Minibinder design review: a DUF6457 domain-containing protein

The binder covers a largely hydrophobic, helical surface of a DUF6457 domain-containing protein from Actinomycetes, with a few charged residues around its edges. The binder is 91 residues long, and its second helix makes most of the contacts, flanked by its first and third. All structures and outcomes here come from computational prediction, and real binding may differ.

Target sequence: MSGSADANALSEWVTAVSRELGLEDAVESASTVDMVLDLTSDVAHGVSRPGAPVTAFLIGVAAGRADDPAVAARDYAGKISKLAEGWGADTERAEPANDQEQRG

Starting binder sequence: SEAVIEAVARTVKGMTSADDVVKFGSLSLMKIAYALAKRKKRVEESEELSGKDKARELKEIARLERKAENLLRKVVNKIMKLEAEEAAAHQ

The predicted pose of the binder on its target:
């Protein structure tokens, strides 16, 4: 039986997408894939699971506008992961637990 | 390309794990968005394309951007649907 692992199919898919879209340099590298997976895990747990693809989409747009997309993608992912880290997992200190502390 | 966006949509539609959709959808959408933004920048900065050719390319890119945004909505909605199904299964 020649049932390929889903990991193999994902890798081939990512390669095919990258070739079709002309992404040979920045977004295709193995380290970029790992970075995006870490980012999506951080956003899913720190913000929400649906927020992860929205965030990834926006980073893609920003990186594509940048002069050095690989550097920009890593920088943006790192910044957003840090933001997500404190956002939803532990809100008691990142912002005051009492949202009504704003006073007129 | 349009075919890539449609293939991602089809693949996501068949998925049954919210975490799988998060991973696959996020990777796919980032690559699609990056490719379109990079292509747009290249067209805008080109010294070889005429103004007419630039306008034609930018119109096609805008069409694909709209399709990519629709894909983003489909991915988000699928995650939310699967989350609801996971919550129901844990009760």
């Amino acid at each position: 039986m020649s049932g390929s692992a889903d990991a193999n199919a994902l890798s081939e898919w990512v390669t095919a997408v990258s070739r079709e879209l002309g992404l040979e340099d920045a977004v295709e590298s193995a380290s970029t894939v790992d970075m995006v997976l870490d980012l999506t895990s951080d956003v899913a747990h720190g913000v929400s699971r649906p927020g992860a693809p929205v965030t990834a989409f926006l980073i893609g747009v920003a990186a594509g506008r940048a002069d050095d997309p690989a550097v920009a993608a890593r920088d943006y992912a790192g910044k957003i992961s840090k933001l997500a880290e404190g956002w939803g997992a532990d809100t008691e200190r990142a912002e005051p637990a009492n949202d009504q502390e704003q006073r007129g | 390309s349009e075919a890539v966006i449609e293939a991602v949509a089809r693949t996501v539609k068949g998925m049954t794990s919210a975490d799988d959709v998060v991973k696959f959808g996020s990777l796919s959408l980032m690559k699609i968005a990056y490719a379109l933004a990079k292509r747009k920048k290249r067209v805008e900065e080109s010294e070889e394309l005429s103004g007419k050719d630039k306008a034609r390319e930018l119109k096609e890119i805008a069409r694909l951007e709209r399709k990519a945004e629709n894909l983003l909505r489909k991915v988000v909605n699928k995650i939310m649907k699967l989350e609801a199904e996971e919550a129901a299964a844990h009760q």

Every mutation is in the binder. Each round is built on and compared with the reference, meaning the best design so far.

Round 1 changes K to F at position 31 and A to M at position 33, both in helix 2. K31 touches target V14 and hydrogen bonds to S18 and the backbone of V27, while A33 lies against target F57 and G60. The predicted binding call is a gain, and the pair becomes the reference. F31 trades the hydrogen bonds for nonpolar contact with target V14 and V27, and M33 adds target V61. Greater hydrophobic burial may explain the gain, though neither mutation is tested alone.

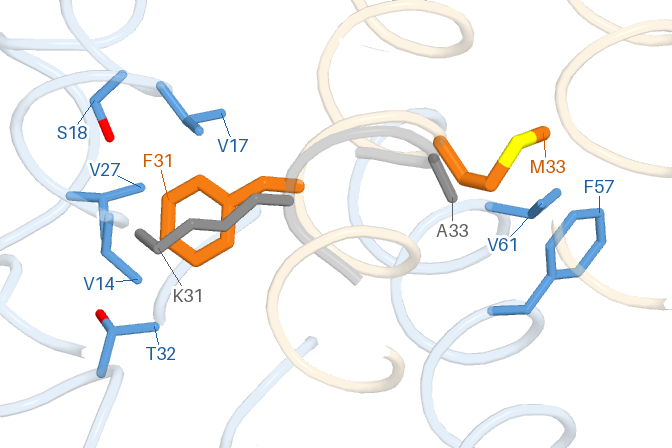
K to F at position 31 and A to M at position 33, with old side chains gray, new ones orange, and target residues including V14, S18, V27 and F57 blue. Here and below, any dashes link polar atoms that lie close in one sampled model; a bond that most other predictions lack is treated as absent in the text.

Round 2 changes L to I at position 72 and E to W at position 83, in helix 3. L72 rests on target P53, V54 and F57, and E83 forms a salt bridge with target R49. The variant's modelled grip is looser than before, so the reference stands. I72 keeps only target F57, while W83 touches target R49 and P50 without the salt bridge. Either loss could contribute, and this round cannot separate them.

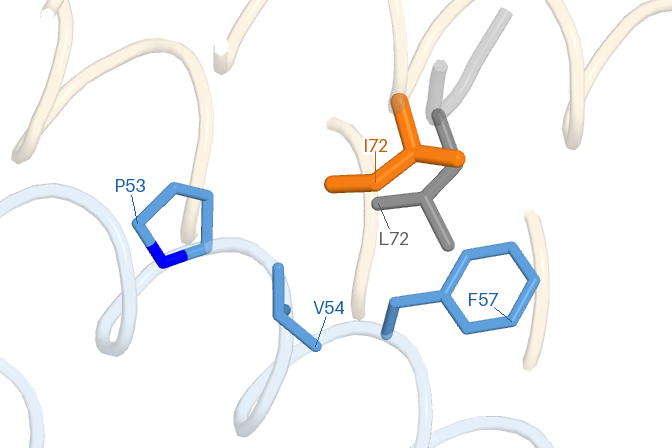
L to I at position 72, beside target P53, V54 and F57.

Round 3 changes L to A at position 29 and M to F at position 30. In the middle of helix 2, L29 only grazes target P53 and F57, and M30 meets target V36 and A56. The computed outcome is an improvement, and both mutations carry forward. F30 keeps the methionine's partners and adds target T32, I59, G60 and A73, while A29 settles against target F57. The ring plausibly fills a hydrophobic pocket between target helices, although the alanine may also contribute.

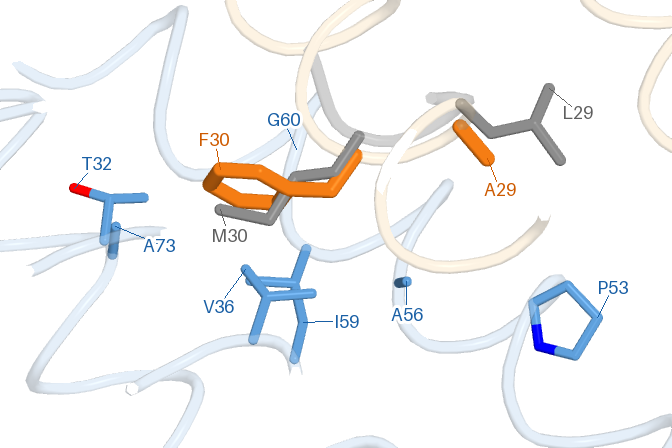
M to F at position 30 and L to A at position 29, with target T32, V36, P53, A56 and I59.

Round 4 changes A to Y at position 18, V to D at position 22 and S to M at position 26, early in helix 2. A18 brushes target R49, V22 leans on it, and S26 sits against target T40 and P53. The modelled complex suggests much looser binding, and the set is dropped. Y18 contacts target R49, D22 shifts to target T40, and M26 extends to target V36, A52 and A56. Crowding at position 26 or a partly buried charge at position 22 could be responsible.

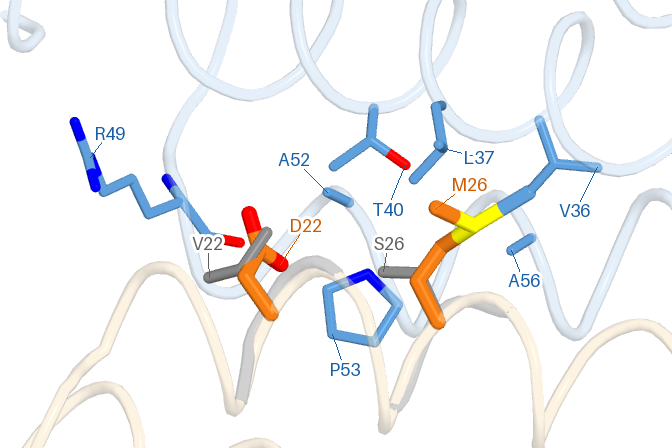
S to M at position 26 and V to D at position 22, with target V36, T40, R49 and P53.

Round 5 changes V to L at position 8, in helix 1, and E to L at position 83. V8 touches target W13, and E83 pairs with target R49. The prediction: essentially no change in binding, so neither is kept. L8 adds target V17, and L83 lies against target R49 and P50. The salt bridge may be worth little, or the new nonpolar contacts may offset its loss.

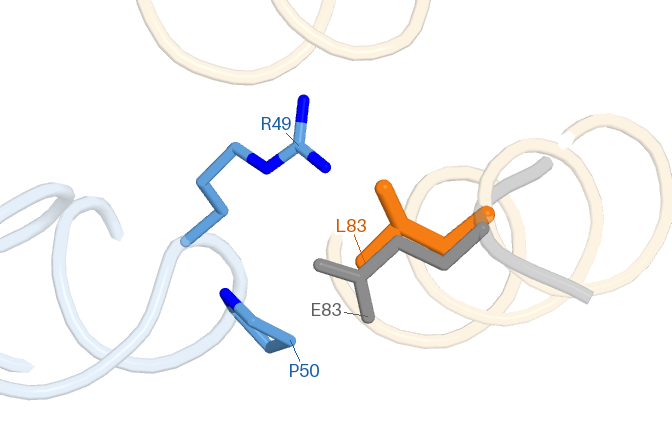
E to L at position 83, beside target R49 and P50.

Round 6 changes V to T at position 8, F to L at position 31 and M back to A at position 33. V8 contacts target W13, F31 now lies against target L23, T32 and V33, and M33 covers target F57, G60 and V61. Compared with the reference, the set produces tighter predicted binding and is adopted. L31 faces target V14 and V17, T8 only skims target W13, and A33 keeps target F57 and G60. Leucine may fit the valine patch more comfortably than a ring does, but the credit cannot be divided.

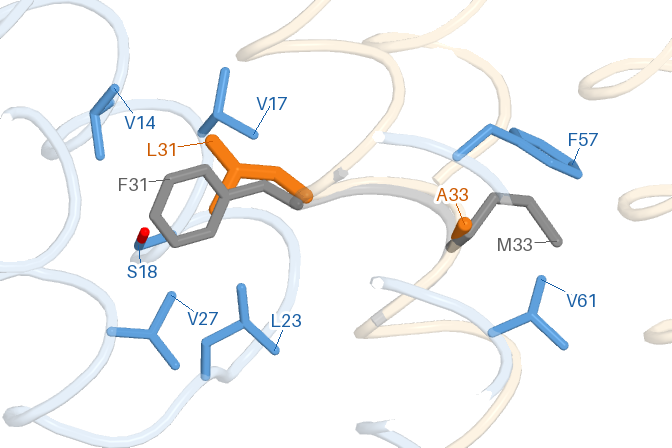
F to L at position 31 and M to A at position 33, with target V14, V17, L23, F57 and V61.

Round 7 changes Y to M at position 34, in helix 2. Y34 contacts target L23, V27, G60, A63, G64 and P69 and hydrogen bonds to the backbone of A70. The computed call for binding is a gain, and M34 joins the reference. Methionine keeps just target L23, G60 and P69, but its neighbours pick up contacts: F30 with target M35, L31 with target L23, and A33 with target V61. A slimmer, flexible side chain probably lets the helix seat better.

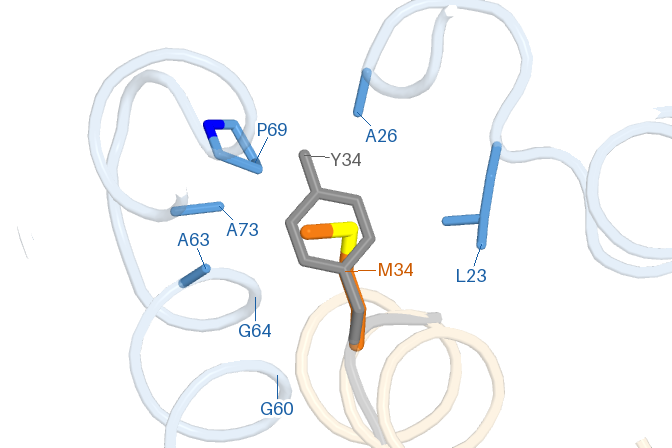
Y to M at position 34, among target L23, G60, A63, G64 and P69.

Round 8 changes A to P at position 18, where alanine makes only glancing contact with target R49. The expected grip is no tighter or looser than before, and the reference stays. P18 meets target R49 more fully, but this contact at the rim seems to add little.

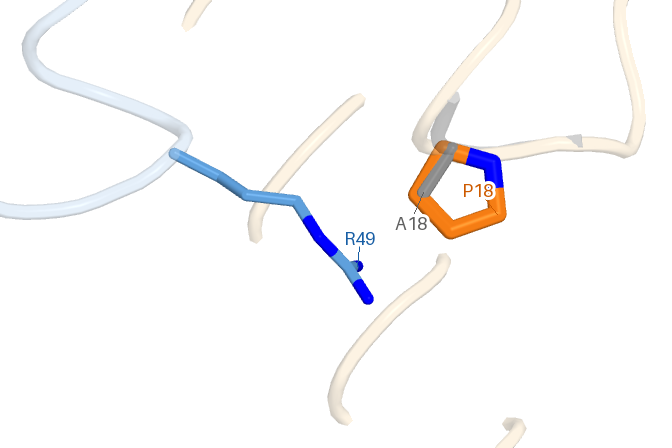
A to P at position 18, beside target R49.

Round 9 changes A to W at position 7, in helix 1, and E to Y at position 44, in helix 2. A7 grazes target W13, and E44 has no lasting partner on the target. The predicted outcome is about the same binding, and neither is retained. W7 rests against target W13, while Y44 stays clear of the interface. Extra aromatic contact from this flanking helix appears to offer little.

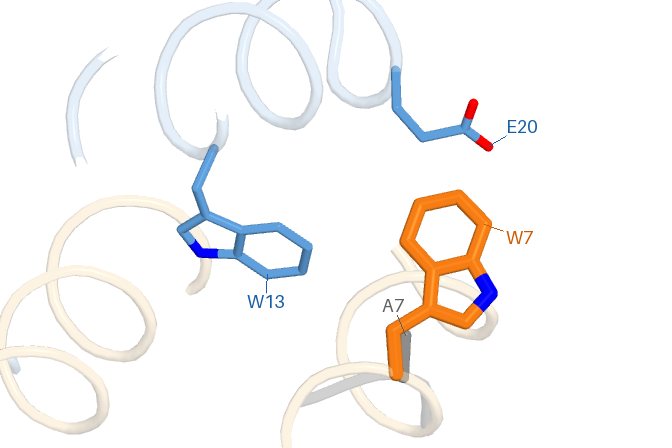
A to W at position 7, with target W13 and E20.

Round 10 combines E to Y at position 44 with E to L at position 83. Of the two glutamates, only E83 engages the target, through R49. The modelled complex suggests no real change in binding, leaving the reference in place. Y44 again finds no partner, L83 touches target R49 and P50, and binder M34 loses target P69. As in round 5, the salt bridge looks replaceable.

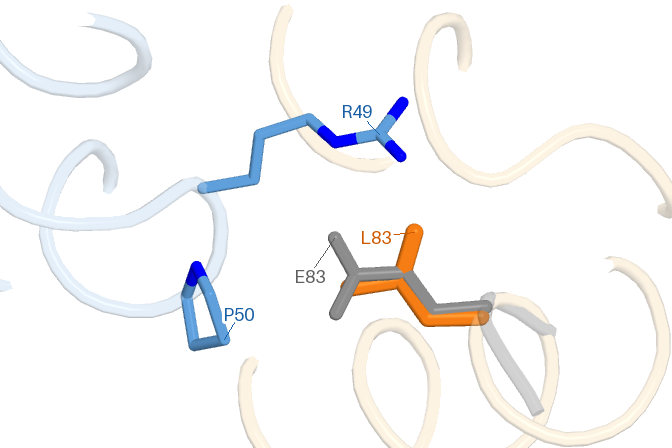
E to L at position 83, next to target R49 and P50.

Round 11 changes A to G at position 18, S to W at position 26 and V to I at position 76. S26 sits against target T40 and P53, while A18 brushes target R49 and V76, in helix 3, skims target P50, P53 and V54. The prediction: a far worse binder, which is set aside. W26 reaches target V36, L39, V43, A52, T55 and A56, I76 meets target V54, and G18 remains marginal. Elsewhere, binder F24 loses target L10, F30 loses target V36, and K38 loses its salt bridge to target D25. The tryptophan may wedge helix 2 away from the target, in line with round 4, though glycine could also destabilize that helix.

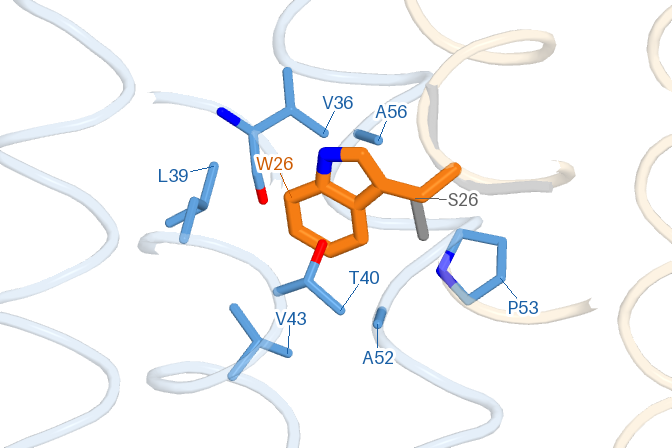
S to W at position 26, among target V36, L39, T40, V43, A52 and P53.

Round 12 changes E to R at position 83, reversing the charge that pairs with target R49. Against the reference, this produces equivalent predicted binding and is not kept. R83 still touches target R49 despite their like charges, and binder K38 loses its bridge to target D25. Charge seems to matter little at position 83, perhaps because water screens it. That makes position 72 the likelier source of the decline in round 2, although the bulk of W83 is not ruled out.

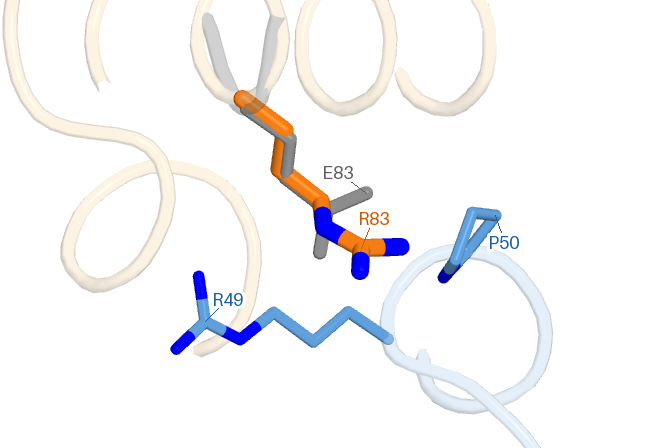
E to R at position 83, beside target R49 and P50.

Round 13 changes F to L at position 24, a helix 2 residue lying against target L10 and W13. The predicted binding call is no change, and F24 stays. L24 keeps target W13, and binder K23 takes over target L10, which may compensate for the missing ring. Binder M34 and K38 lose target P69 and D25 respectively, without evident cost.

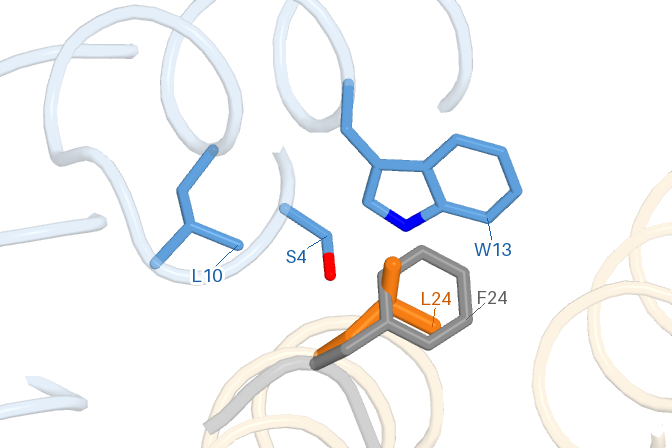
F to L at position 24, with target S4, L10 and W13.

Round 14 changes E to K at position 57 and M to E at position 80, both in helix 3. Binder E57 makes no consistent contact, and M80 touches target P50. The variant's computed grip is about as firm as before, so the reference holds. K57 remains out of contact and E80 still meets target P50, suggesting that this edge does not require a hydrophobic side chain.

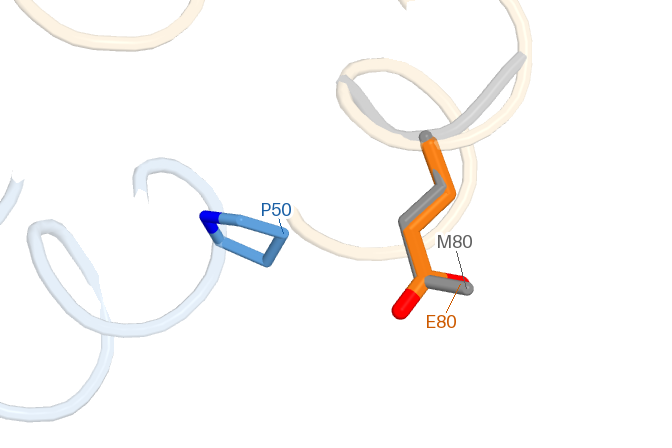
M to E at position 80, beside target P50.

Round 15 changes A to W at position 29 and I to M at position 32, in helix 2. A29 contacts target F57, and I32 lightly brushes target L21. The expected outcome for binding is no change, and neither carries forward. Both new residues keep the same partners. Binder E69 replaces A68 against target F57, while binder V75 loses target P53 and F24 loses target L10. Position 29 apparently has room for bulk, which hints that the round 3 gain owes more to F30 than to a smaller residue here.

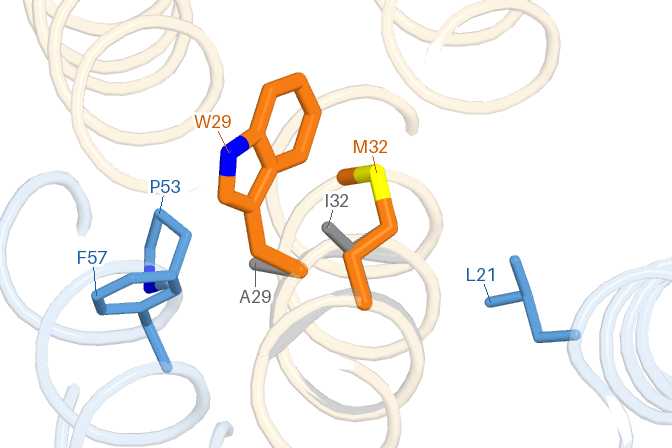
A to W at position 29 and I to M at position 32, with target L21, P53 and F57.

Round 16 changes L to I at position 27 and M to Y at position 80. L27, in helix 2, nestles among target L10, V14, V33 and V36, and M80 rests on target P50. The modelled complex suggests that binding is about the same, and the reference is unchanged. I27 exchanges target V14 for L37, and Y80 keeps target P50. A similarly sized aliphatic residue seems to serve equally well at position 27.

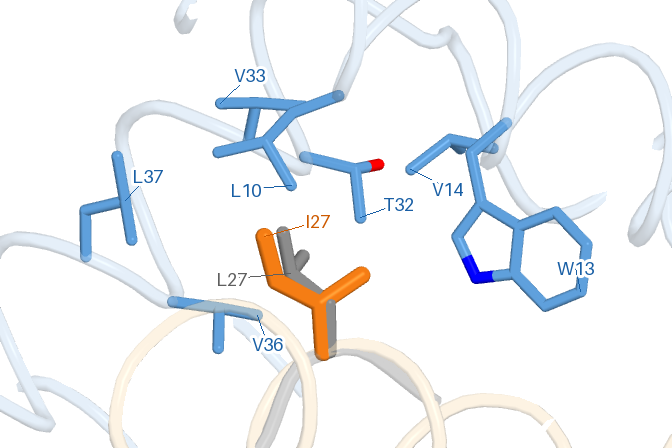
L to I at position 27, among target L10, V14, V33, V36 and L37.

Round 17 changes S to M at position 1 and K to N at position 38. The terminal S1 grazes target L21, while K38, in helix 2, touches target L23, G64 and P69 and forms a salt bridge with D25. The prediction: no appreciable change in binding, so neither is adopted. M1 lies against target L21, N38 hydrogen bonds to the backbone of target G64, and binder M34 trades target P69 for A63. The new contacts may balance those lost, or both sets may contribute little.

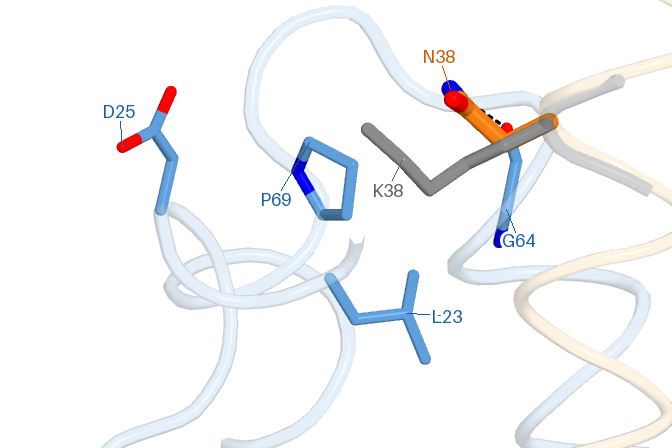
K to N at position 38, with target L23, D25, G64 and P69.

The best design overall is the reference from round 7: SEAVIEATARTVKGMTSADDVVKFGSLSAFLIAMALAKRKKRVEESEELSGKDKARELKEIARLERKAENLLRKVVNKIMKLEAEEAAAHQ

It is predicted to bind far better than the start, with a confidently modelled interface. Its net mutations are V to T at position 8, L to A at position 29, M to F at position 30, K to L at position 31 and Y to M at position 34.

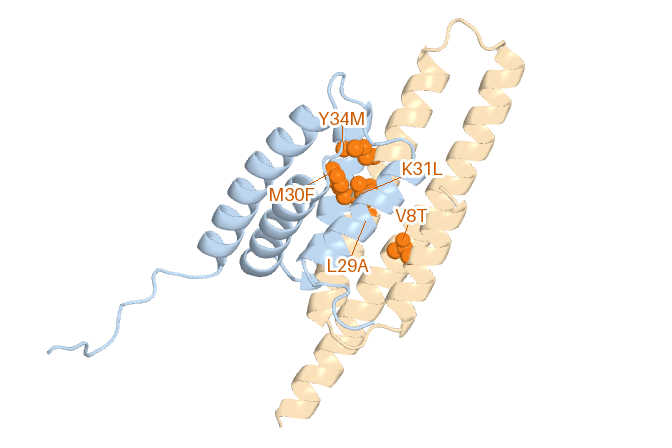
The whole final complex, with the target pale blue, the binder pale orange, and side chains that differ from the start as orange spheres.

The predictions favor an interface carried by well-fitted hydrophobic side chains in the middle of binder helix 2. That means an aromatic ring at position 30 between target V36, A56 and I59, aliphatic residues at positions 27 and 31 against the target's valines and leucines, and methionine over tyrosine at position 34 beside target L23 and G60. Only the last preference rests on an isolated mutation. Alanine suffices at position 33, and leucine at position 72 appears worth keeping against target P53, V54 and F57.

The predictions also favor a small residue at position 26. Both large declines include a bulky side chain there, though always alongside other mutations, and aspartate at position 22 and glycine or tyrosine at position 18 remain under suspicion for the same reason. Binder positions 7, 38, 44, 80 and 83 look comparatively tolerant, and changing charge or adding bulk there brings no computed benefit.